The surface this antibody Fv covers on the DUF1064 domain-containing protein from Bacillaceae consists mostly of strands, with the end of a helix and the loop that follows it. It mixes hydrophobic side chains with polar groups and exposed backbone. All structures and outcomes described here are computed, not measured.

Target sequence: MARIRSKKVNYYGHTFDSVAEGEFYLSLRSDPNVQDIILQPQYTLIGAFAVPCGKCNGTGKVKSRKTANEVQCRSCKGAGESKRRPWTYKADFLVIYKDGRQEVIDVKGGFTDAKFPYVKKMFEYKTGQELIVWKKTRTGWKRG

Starting Fv: VH: EVTLKESGPALVKPTQTLTLTCTFSGFSLSTSGVGVGWIRQPPGKALEWLANINYKDKKYYNPSLKNRLTISKDTSKNQVVLTMTNMDPVDTATYYCARSDPVGFAVWGQGTMVTVSS VL: DIQMTQSPSSLSASVGDRVTITCLASEDIGKFLAWYQQKPGKAPKLLIYATKYLESGVPSRFSGSGSGTDYTLTISSLQPEDFATYYCQQLSNYPLTFGGGTKVEIK

Backbone model:
């Protein structure tokens, strides 16, 4: 995934990866309706899983061409499966409001990774929650 | 002053369908991020999550219950309904509804004991 | 499904003791872990959400920590009202699984 180069800033003992994130954090701290601000919540979009090893068709063994005896499958080392790592997404904020409302927020300062629309769709499908995007503008913040 | 209360039969015969209603106040299921979940606890046993429904009408079920569960809501009445089919004596438990937030179950009903026996 | 292994299943302690309860998740749950207290005949009560945040009205002797798969509830100085069963729950992915519980008893 492409990474935006941006200045890190520090507010109230927290380091943010961009000026936009840090400024949004300051706006949340000043909002009297905000109860808690959870930084960089991590979500698993696709959990870890395994597929059958294609070489041994799930058995963990193949025939030796020298002896015709079954030997350990080298591709999976006898496990019979090939593992896939989880796909995770880290939002900028999870905000808890005093009225019970909770919002997951991603803040964009100017550049949006081309893969972000896919991440947003997968997050919303997986979690059943809207991913709220705030874009920095000349005059403040625009919901996007 | 968020409250939830479970209602339904205390006694159910094996094979019958259990219908439980959660009536709540102090919040709305149209509020962003909010949901209601059902949890049960057999006597002396651990808590078991059953189902959730959220403000966008997304529904989630415990897969170990093999499509026995249906959850629905009536936002105008502040109610959530759980239906569980083909009841068995092992389903004897206290059933709770609770307000479900993304970070936890913040407020619980008092629970209703459901006994499944002939 | 994410499995939660809670330990110990029970413990005996005296008033004033430091008590530690652990939960291990079968995969990374991103700090989406809650702790509940349940007294006999009562509904569970939320103590801690998102690993370390205390629910309103929860005494400061309760604290939570952890990351990844390993999470801990600590009671720094056990009080008489803390004898109860404690449950962890992951909220990272459905189904929202609970740990098996830890019964804390008076010694």
């Amino acid at each position: 995934m492409a990474r935006i180069r941006s200045k890190k800033v520090n507010y109230y003992g927290h380091t943010f990866d961009s000026v936009a994130e840090g400024e949004f954090y300051l706006s949340l701290r000043s909002d009297p309706n905000v109860q808690d601000i959870i930084l960089q919540p991590q979500y698993t979009l696709i959990g870890a899983f395994a597929v059958p090893c294609g070489k041994c068709n799930g058995t963990g063994k193949v025939k030796s061409r020298k002896t015709a005896n079954e030997v350990q499958c080298r591709s999976c080392k006898g496990a019979g499966e090939s593992k896939r790592r989880p796909w995770t997404y880290k939002a900028d904020f999870l905000v808890i409001y005093k009225d019970g409302r909770q919002e997951v927020i991603d803040v964009k300062g100017g550049f949006t990774d081309a893969k972000f629309p896919y991440v947003k769709k997968m997050f919303e499908y997986k979690t059943g929650q809207e991913l709220i995007v705030w874009k920095k503008t000349r005059t403040g913040w625009k919901r996007g | 002053e968020v409250t939830l209360k479970e209602s339904g039969p205390a006694l159910v015969k094996p094979t019958q369908t259990l219908t439980l209603t959660c009536t709540f106040s102090g919040f709305s299921l149209s509020t962003s991020g909010v949901g209601v979940g059902w949890i049960r606890q057999p006597p002396g046993k651990a808590l078991e999550w059953l189902a959730n429904i959220n403000y966008k009408d997304k529904k989630y079920y415990n897969p170990s219950l093999k499509n026995r569960l249906t959850i629905s809501k009536d936002t105008s009445k502040n109610q959530v309904v759980l239906t569980m089919t083909n009841m068995d004596p092992v389903d004897t438990a206290t059933y709770y509804c609770a307000r479900s937030d993304p970070v936890g179950f913040a407020v619980w009903g008092q629970g209703t004991m459901v006994t499944v026996s002939s | 499904d994410i499995q939660m292994t809670q330990s110990p299943s029970s413990l005996s302690a005296s008033v004033g003791d430091r008590v530690t309860i652990t939960c291990l998740a079968s995969e990374d749950i991103g700090k989406f872990l809650a702790w509940y207290q349940q007294k006999p005949g009562k509904a569970p009560k939320l103590l801690i959400y998102a690993t370390k945040y205390l629910e309103s009205g929860v005494p400061s002797r309760f604290s939570g920590s952890g990351s990844g798969t390993d999470y801990t509830l600590t009671i720094s100085s056990l009080q008489p009202e803390d004898f109860a069963t404690y449950y962890c729950q992951q909220l990272s992915n459905y189904p929202l699984t609970f740990g098996g519980g830890t019964k804390v008893e008076i010694k």

The prefixes H: and L: mark the binder's heavy and light chains, and target residues have none. Numbering is sequential along each chain. At the start, the heavy chain meets R101, Q102 and the stretch from T127 to E130, while the light chain covers I38, P41, Y43, L94 and I96. Each variant is made from, and compared with, the incumbent, the best design so far.

Predicted affinity following H:Y55H turns out lower. In CDR-H2, the tyrosine hydrogen-bonds to the backbone of E130, whereas the histidine variant cannot be placed reliably on the target. The shorter ring may be unable to reach that backbone.

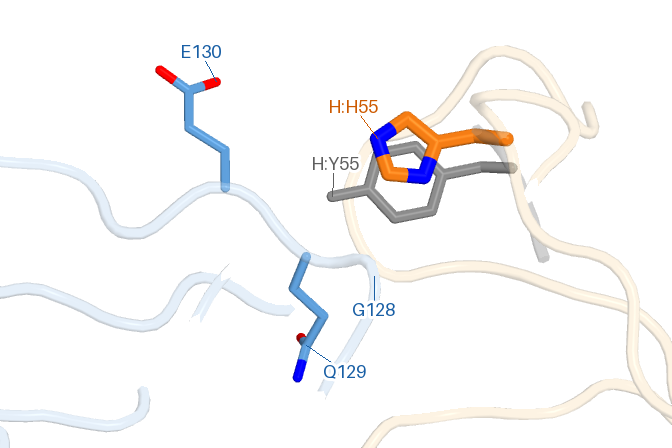
H:Y55H beside G128, Q129 and E130, with the old side chain in gray, the new one in orange and target residues in blue. Dashes in these pictures mark polar contacts in a single prediction; some don't hold up in repeat predictions, and the text doesn't count them.

For H:V34Q, modelled binding is compromised. This CDR-H1 valine only grazes G100, and the glutamine variant has no dependable binding geometry. So marginal a contact does not explain the loss.

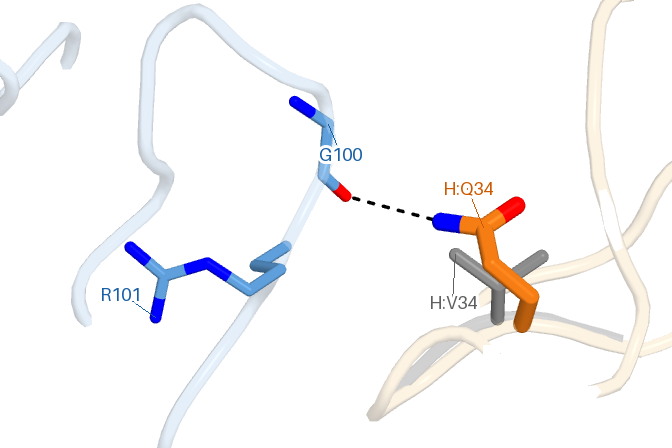
H:V34Q with target residues G100 and R101.

The H:S32D variant's predicted affinity sinks below the incumbent's. The serine, also in CDR-H1, rests against R101 and forms a backbone-to-backbone hydrogen bond with Q102. With aspartate, the docking becomes uncertain. A carboxylate might seem a good partner for arginine, but charge may be costly so close to the target's backbone.

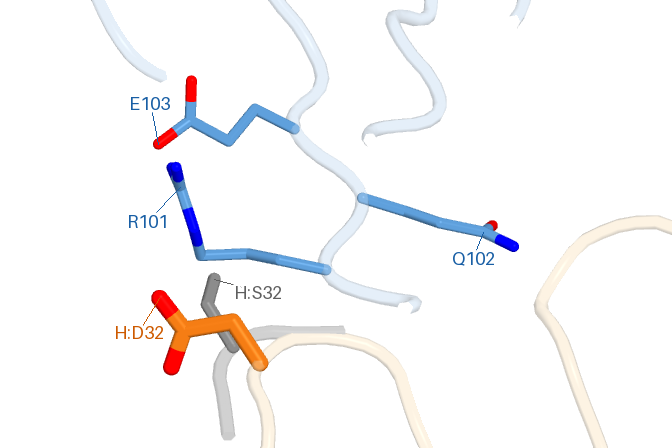
H:S32D with target residues R101, Q102 and E103.

After H:T31E, computed affinity is lower. The threonine lies against R101 from the same loop, and the glutamate variant yields no trustworthy complex. Again, an acid near this arginine brings no predicted benefit.

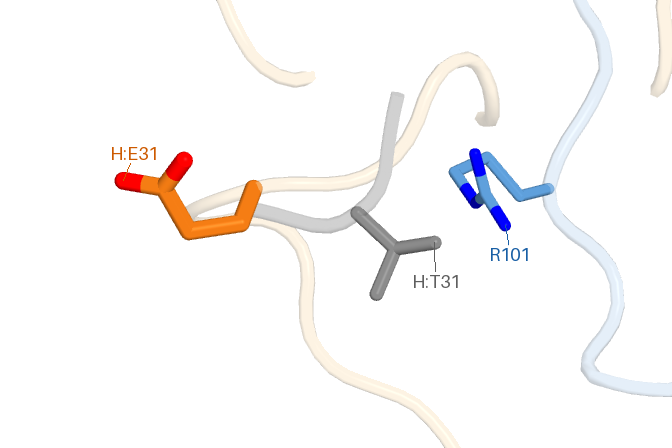
H:T31E near target R101, with the variant laid onto the incumbent's pose.

Expected binding for H:K56T is essentially unaltered. The CDR-H2 lysine brushes G128 and E130, while threonine forms a hydrogen bond to the G128 backbone. The new bond may merely replace one with water, and the starting design remains the incumbent.

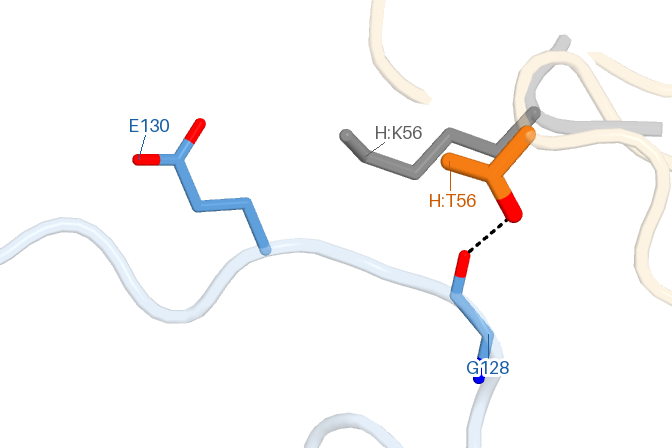
H:K56T with target residues G128 and E130.

The L:G30H variant's predicted affinity rises far above the incumbent's. Glycine, lacking a side chain, leaves this CDR-L1 position scarcely in contact with Q42. Histidine lies against Q42 and Y43 and hydrogen-bonds to T44, although L:F32 loses its contact with P41. The ring probably suits this strand because it offers both a flat packing surface and polar nitrogens. The substitution is carried forward.

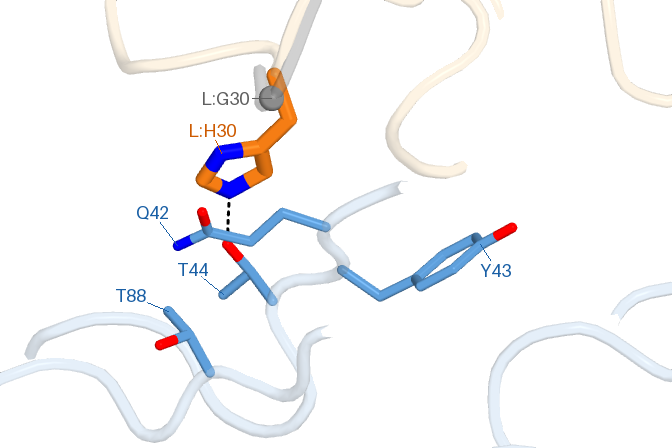
L:G30H with target residues Q42, Y43, T44 and T88.

Modelled affinity following H:P102L turns out higher. The CDR-H3 proline contacts target residues Q102 and Q129. Leucine keeps both, reaches L94 and hydrogen-bonds through its backbone to Q102. Elsewhere, H:S32 gains bonds to Q129 and the Q102 backbone, and H:Y55 gains one to Q129. Leucine has longer hydrophobic reach and the backbone NH that proline lacks, and either may help the heavy-chain loops settle. This variant becomes the incumbent.

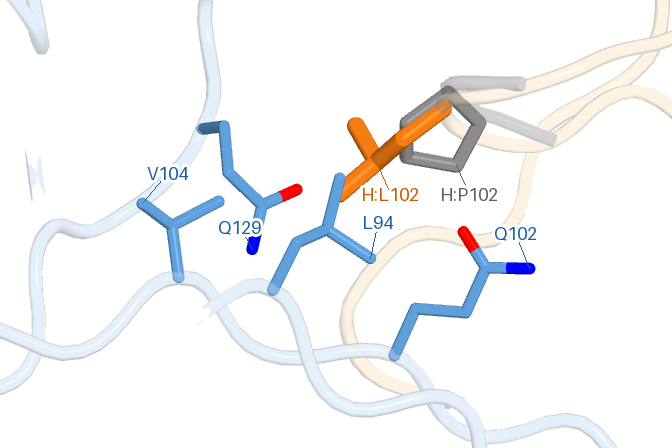
H:P102L with target residues L94, Q102, V104 and Q129.

With H:Y60D, predicted binding is about the same. The CDR-H2 tyrosine hydrogen-bonds to the backbones of T127 and G128, while aspartate makes no lasting contact. L:H30 also loses its packing against Y43, but H:K58 gains a bond to the K126 backbone, which may compensate. Tyrosine stays.

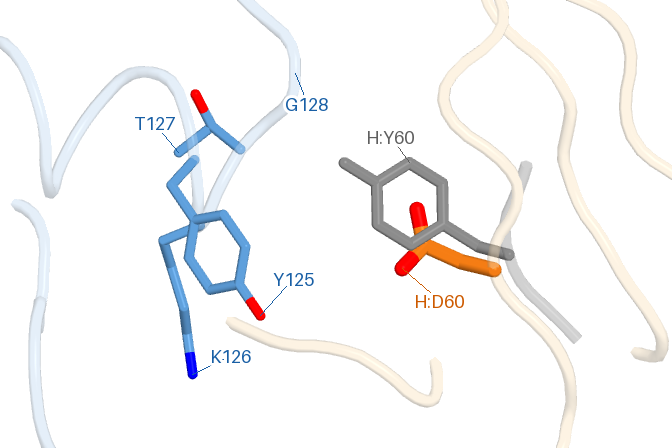
H:Y60D with target residues Y125 to G128.

The H:Y55E variant's computed affinity falls below the incumbent's. By now the tyrosine both rests on Q129 and hydrogen-bonds to it, besides bonding to the E130 backbone. Glutamate only skims Q129. H:S32 also loses its two recently gained bonds, and L:Y49 loses one to Q35. Removing the ring appears to loosen a wider network.

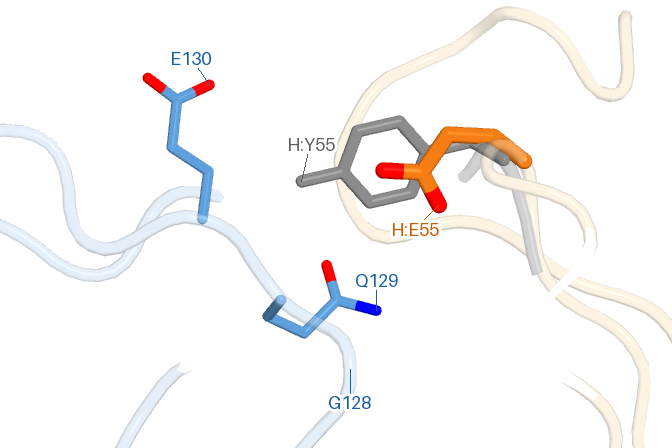
H:Y55E with target residues G128, Q129 and E130.

Expected affinity after H:Y60W is roughly unchanged. Tryptophan trades the tyrosine's backbone hydrogen bonds for packing against the same residues, T127 and G128, and is not adopted. Since a small acid and a large aromatic fare alike, this position by the helix end seems tolerant.

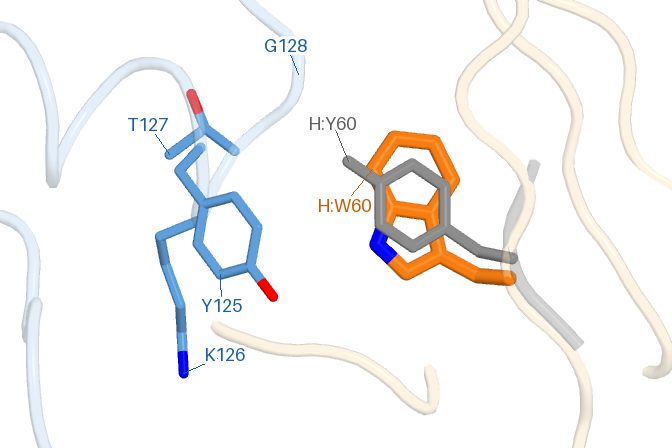
H:Y60W with target residues Y125 to G128.

For H:S32Y, modelled binding is severely compromised. Tyrosine keeps the backbone pairing with Q102, lies against R101, E103, E130 and I132, and hydrogen-bonds to E130. However, the serine side chain's bonds to Q129 and the Q102 backbone disappear, as does the bond from H:Y55 to Q129. Taken with the aspartate result, this suggests a site suited to a small, neutral side chain, where extra contact area cannot make up for a poor fit.

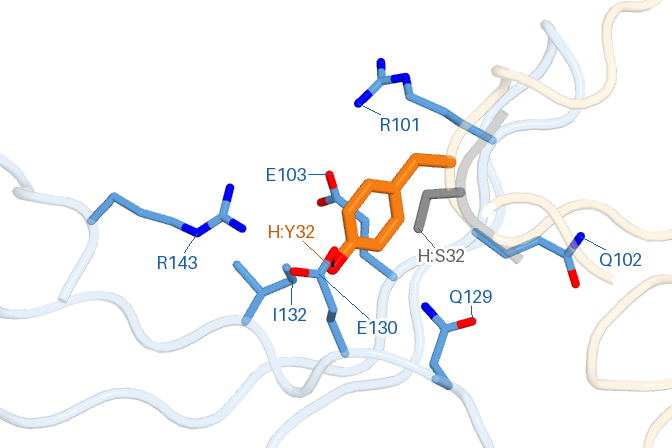
H:S32Y with target residues R101, Q102, E103, Q129, E130 and I132.

The L:H30G variant's predicted affinity drops below the incumbent's. Returning to glycine removes the packing against Q42 and Y43 and the bond to T44, leaving a faint contact with Q42. H:S32 loses its bond to Q129 as well. L:F32 regains P41 and L:Y49 settles against D36, but these gains apparently fall short. Histidine thus still contributes alongside H:L102, and it is retained.

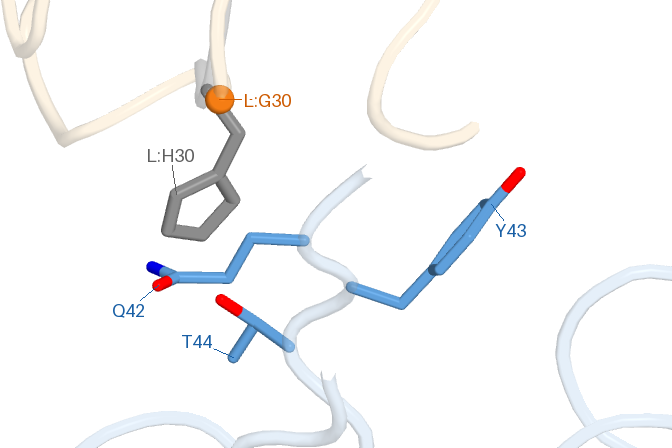
L:H30G with target residues Q42, Y43 and T44.

Computed affinity following H:Y55S turns out lower. Serine holds no stable contact with the target, so the tyrosine's interactions with Q129 and E130 are lost. A hydroxyl alone is evidently insufficient. Histidine, glutamate and serine all fall short, which suggests that the site favors a long aromatic side chain with a polar tip.

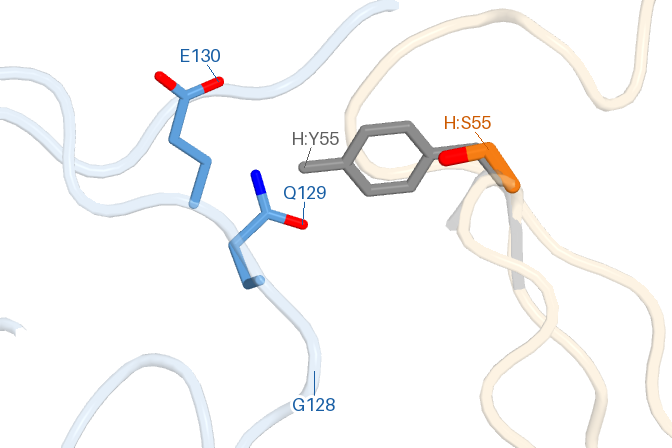
H:Y55S with target residues G128, Q129 and E130.

With H:N54F, predicted binding is greatly weakened. The CDR-H2 asparagine hydrogen-bonds to the G128 backbone, whereas phenylalanine has no polar side-chain group and hardly meets Q129. Both side-chain bonds of H:S32 vanish, along with the bond from H:Y55 to Q129. The bulky ring probably disturbs how the neighboring residues sit against the target.

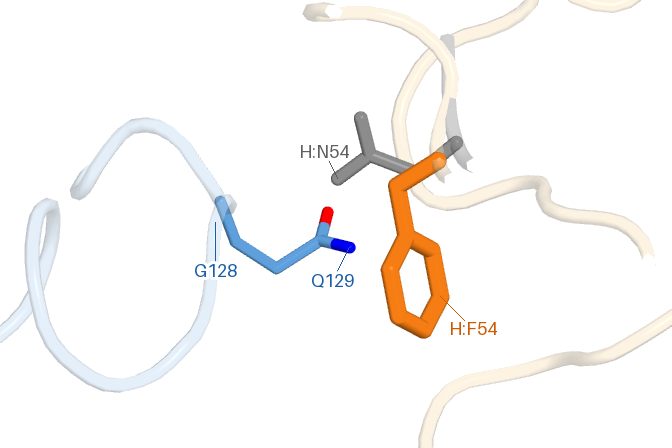
H:N54F with target residues G128 and Q129.

The best design of the series is L:G30H + H:P102L. Its predicted binding is far better than that of the start, and its interface is modelled with confidence.

Final Fv: VH: EVTLKESGPALVKPTQTLTLTCTFSGFSLSTSGVGVGWIRQPPGKALEWLANINYKDKKYYNPSLKNRLTISKDTSKNQVVLTMTNMDPVDTATYYCARSDLVGFAVWGQGTMVTVSS VL: DIQMTQSPSSLSASVGDRVTITCLASEDIHKFLAWYQQKPGKAPKLLIYATKYLESGVPSRFSGSGSGTDYTLTISSLQPEDFATYYCQQLSNYPLTFGGGTKVEIK

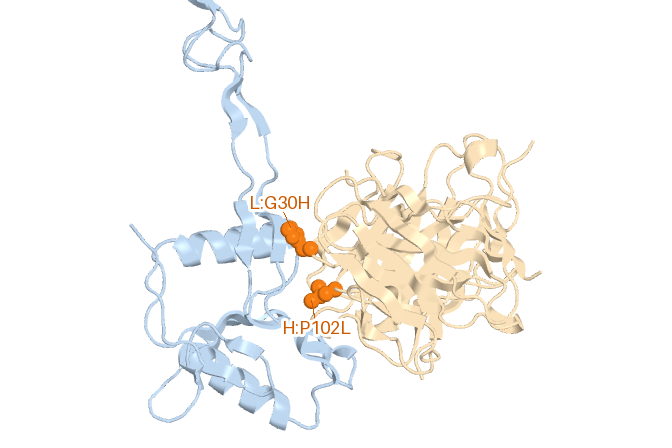
The whole final complex, with the target in pale blue, the binder in pale orange and the side chains of L:G30H + H:P102L as orange spheres.

Against this target, the predictions favor a binder that engages two patches. On the strand from Q42 to T44, they favor a side chain at L:30 that can both pack and hydrogen-bond, as histidine does. Around L94, Q102 and the loop from G128 to E130, they favor hydrophobic leucine at H:102, supported by a polar network: a small, neutral serine at H:32, a compact asparagine at H:54 and the long reach of tyrosine at H:55. Positions H:56 and H:60 tolerate the substitutions tried, without gain.

The predictions disfavor glycine at L:30, proline at H:102, acids at H:31 or H:32, glutamine at H:34 and shorter replacements for H:Y55. The largest penalties come from bulky aromatics at H:32 and H:54, both of which cost hydrogen bonds to Q102 and Q129.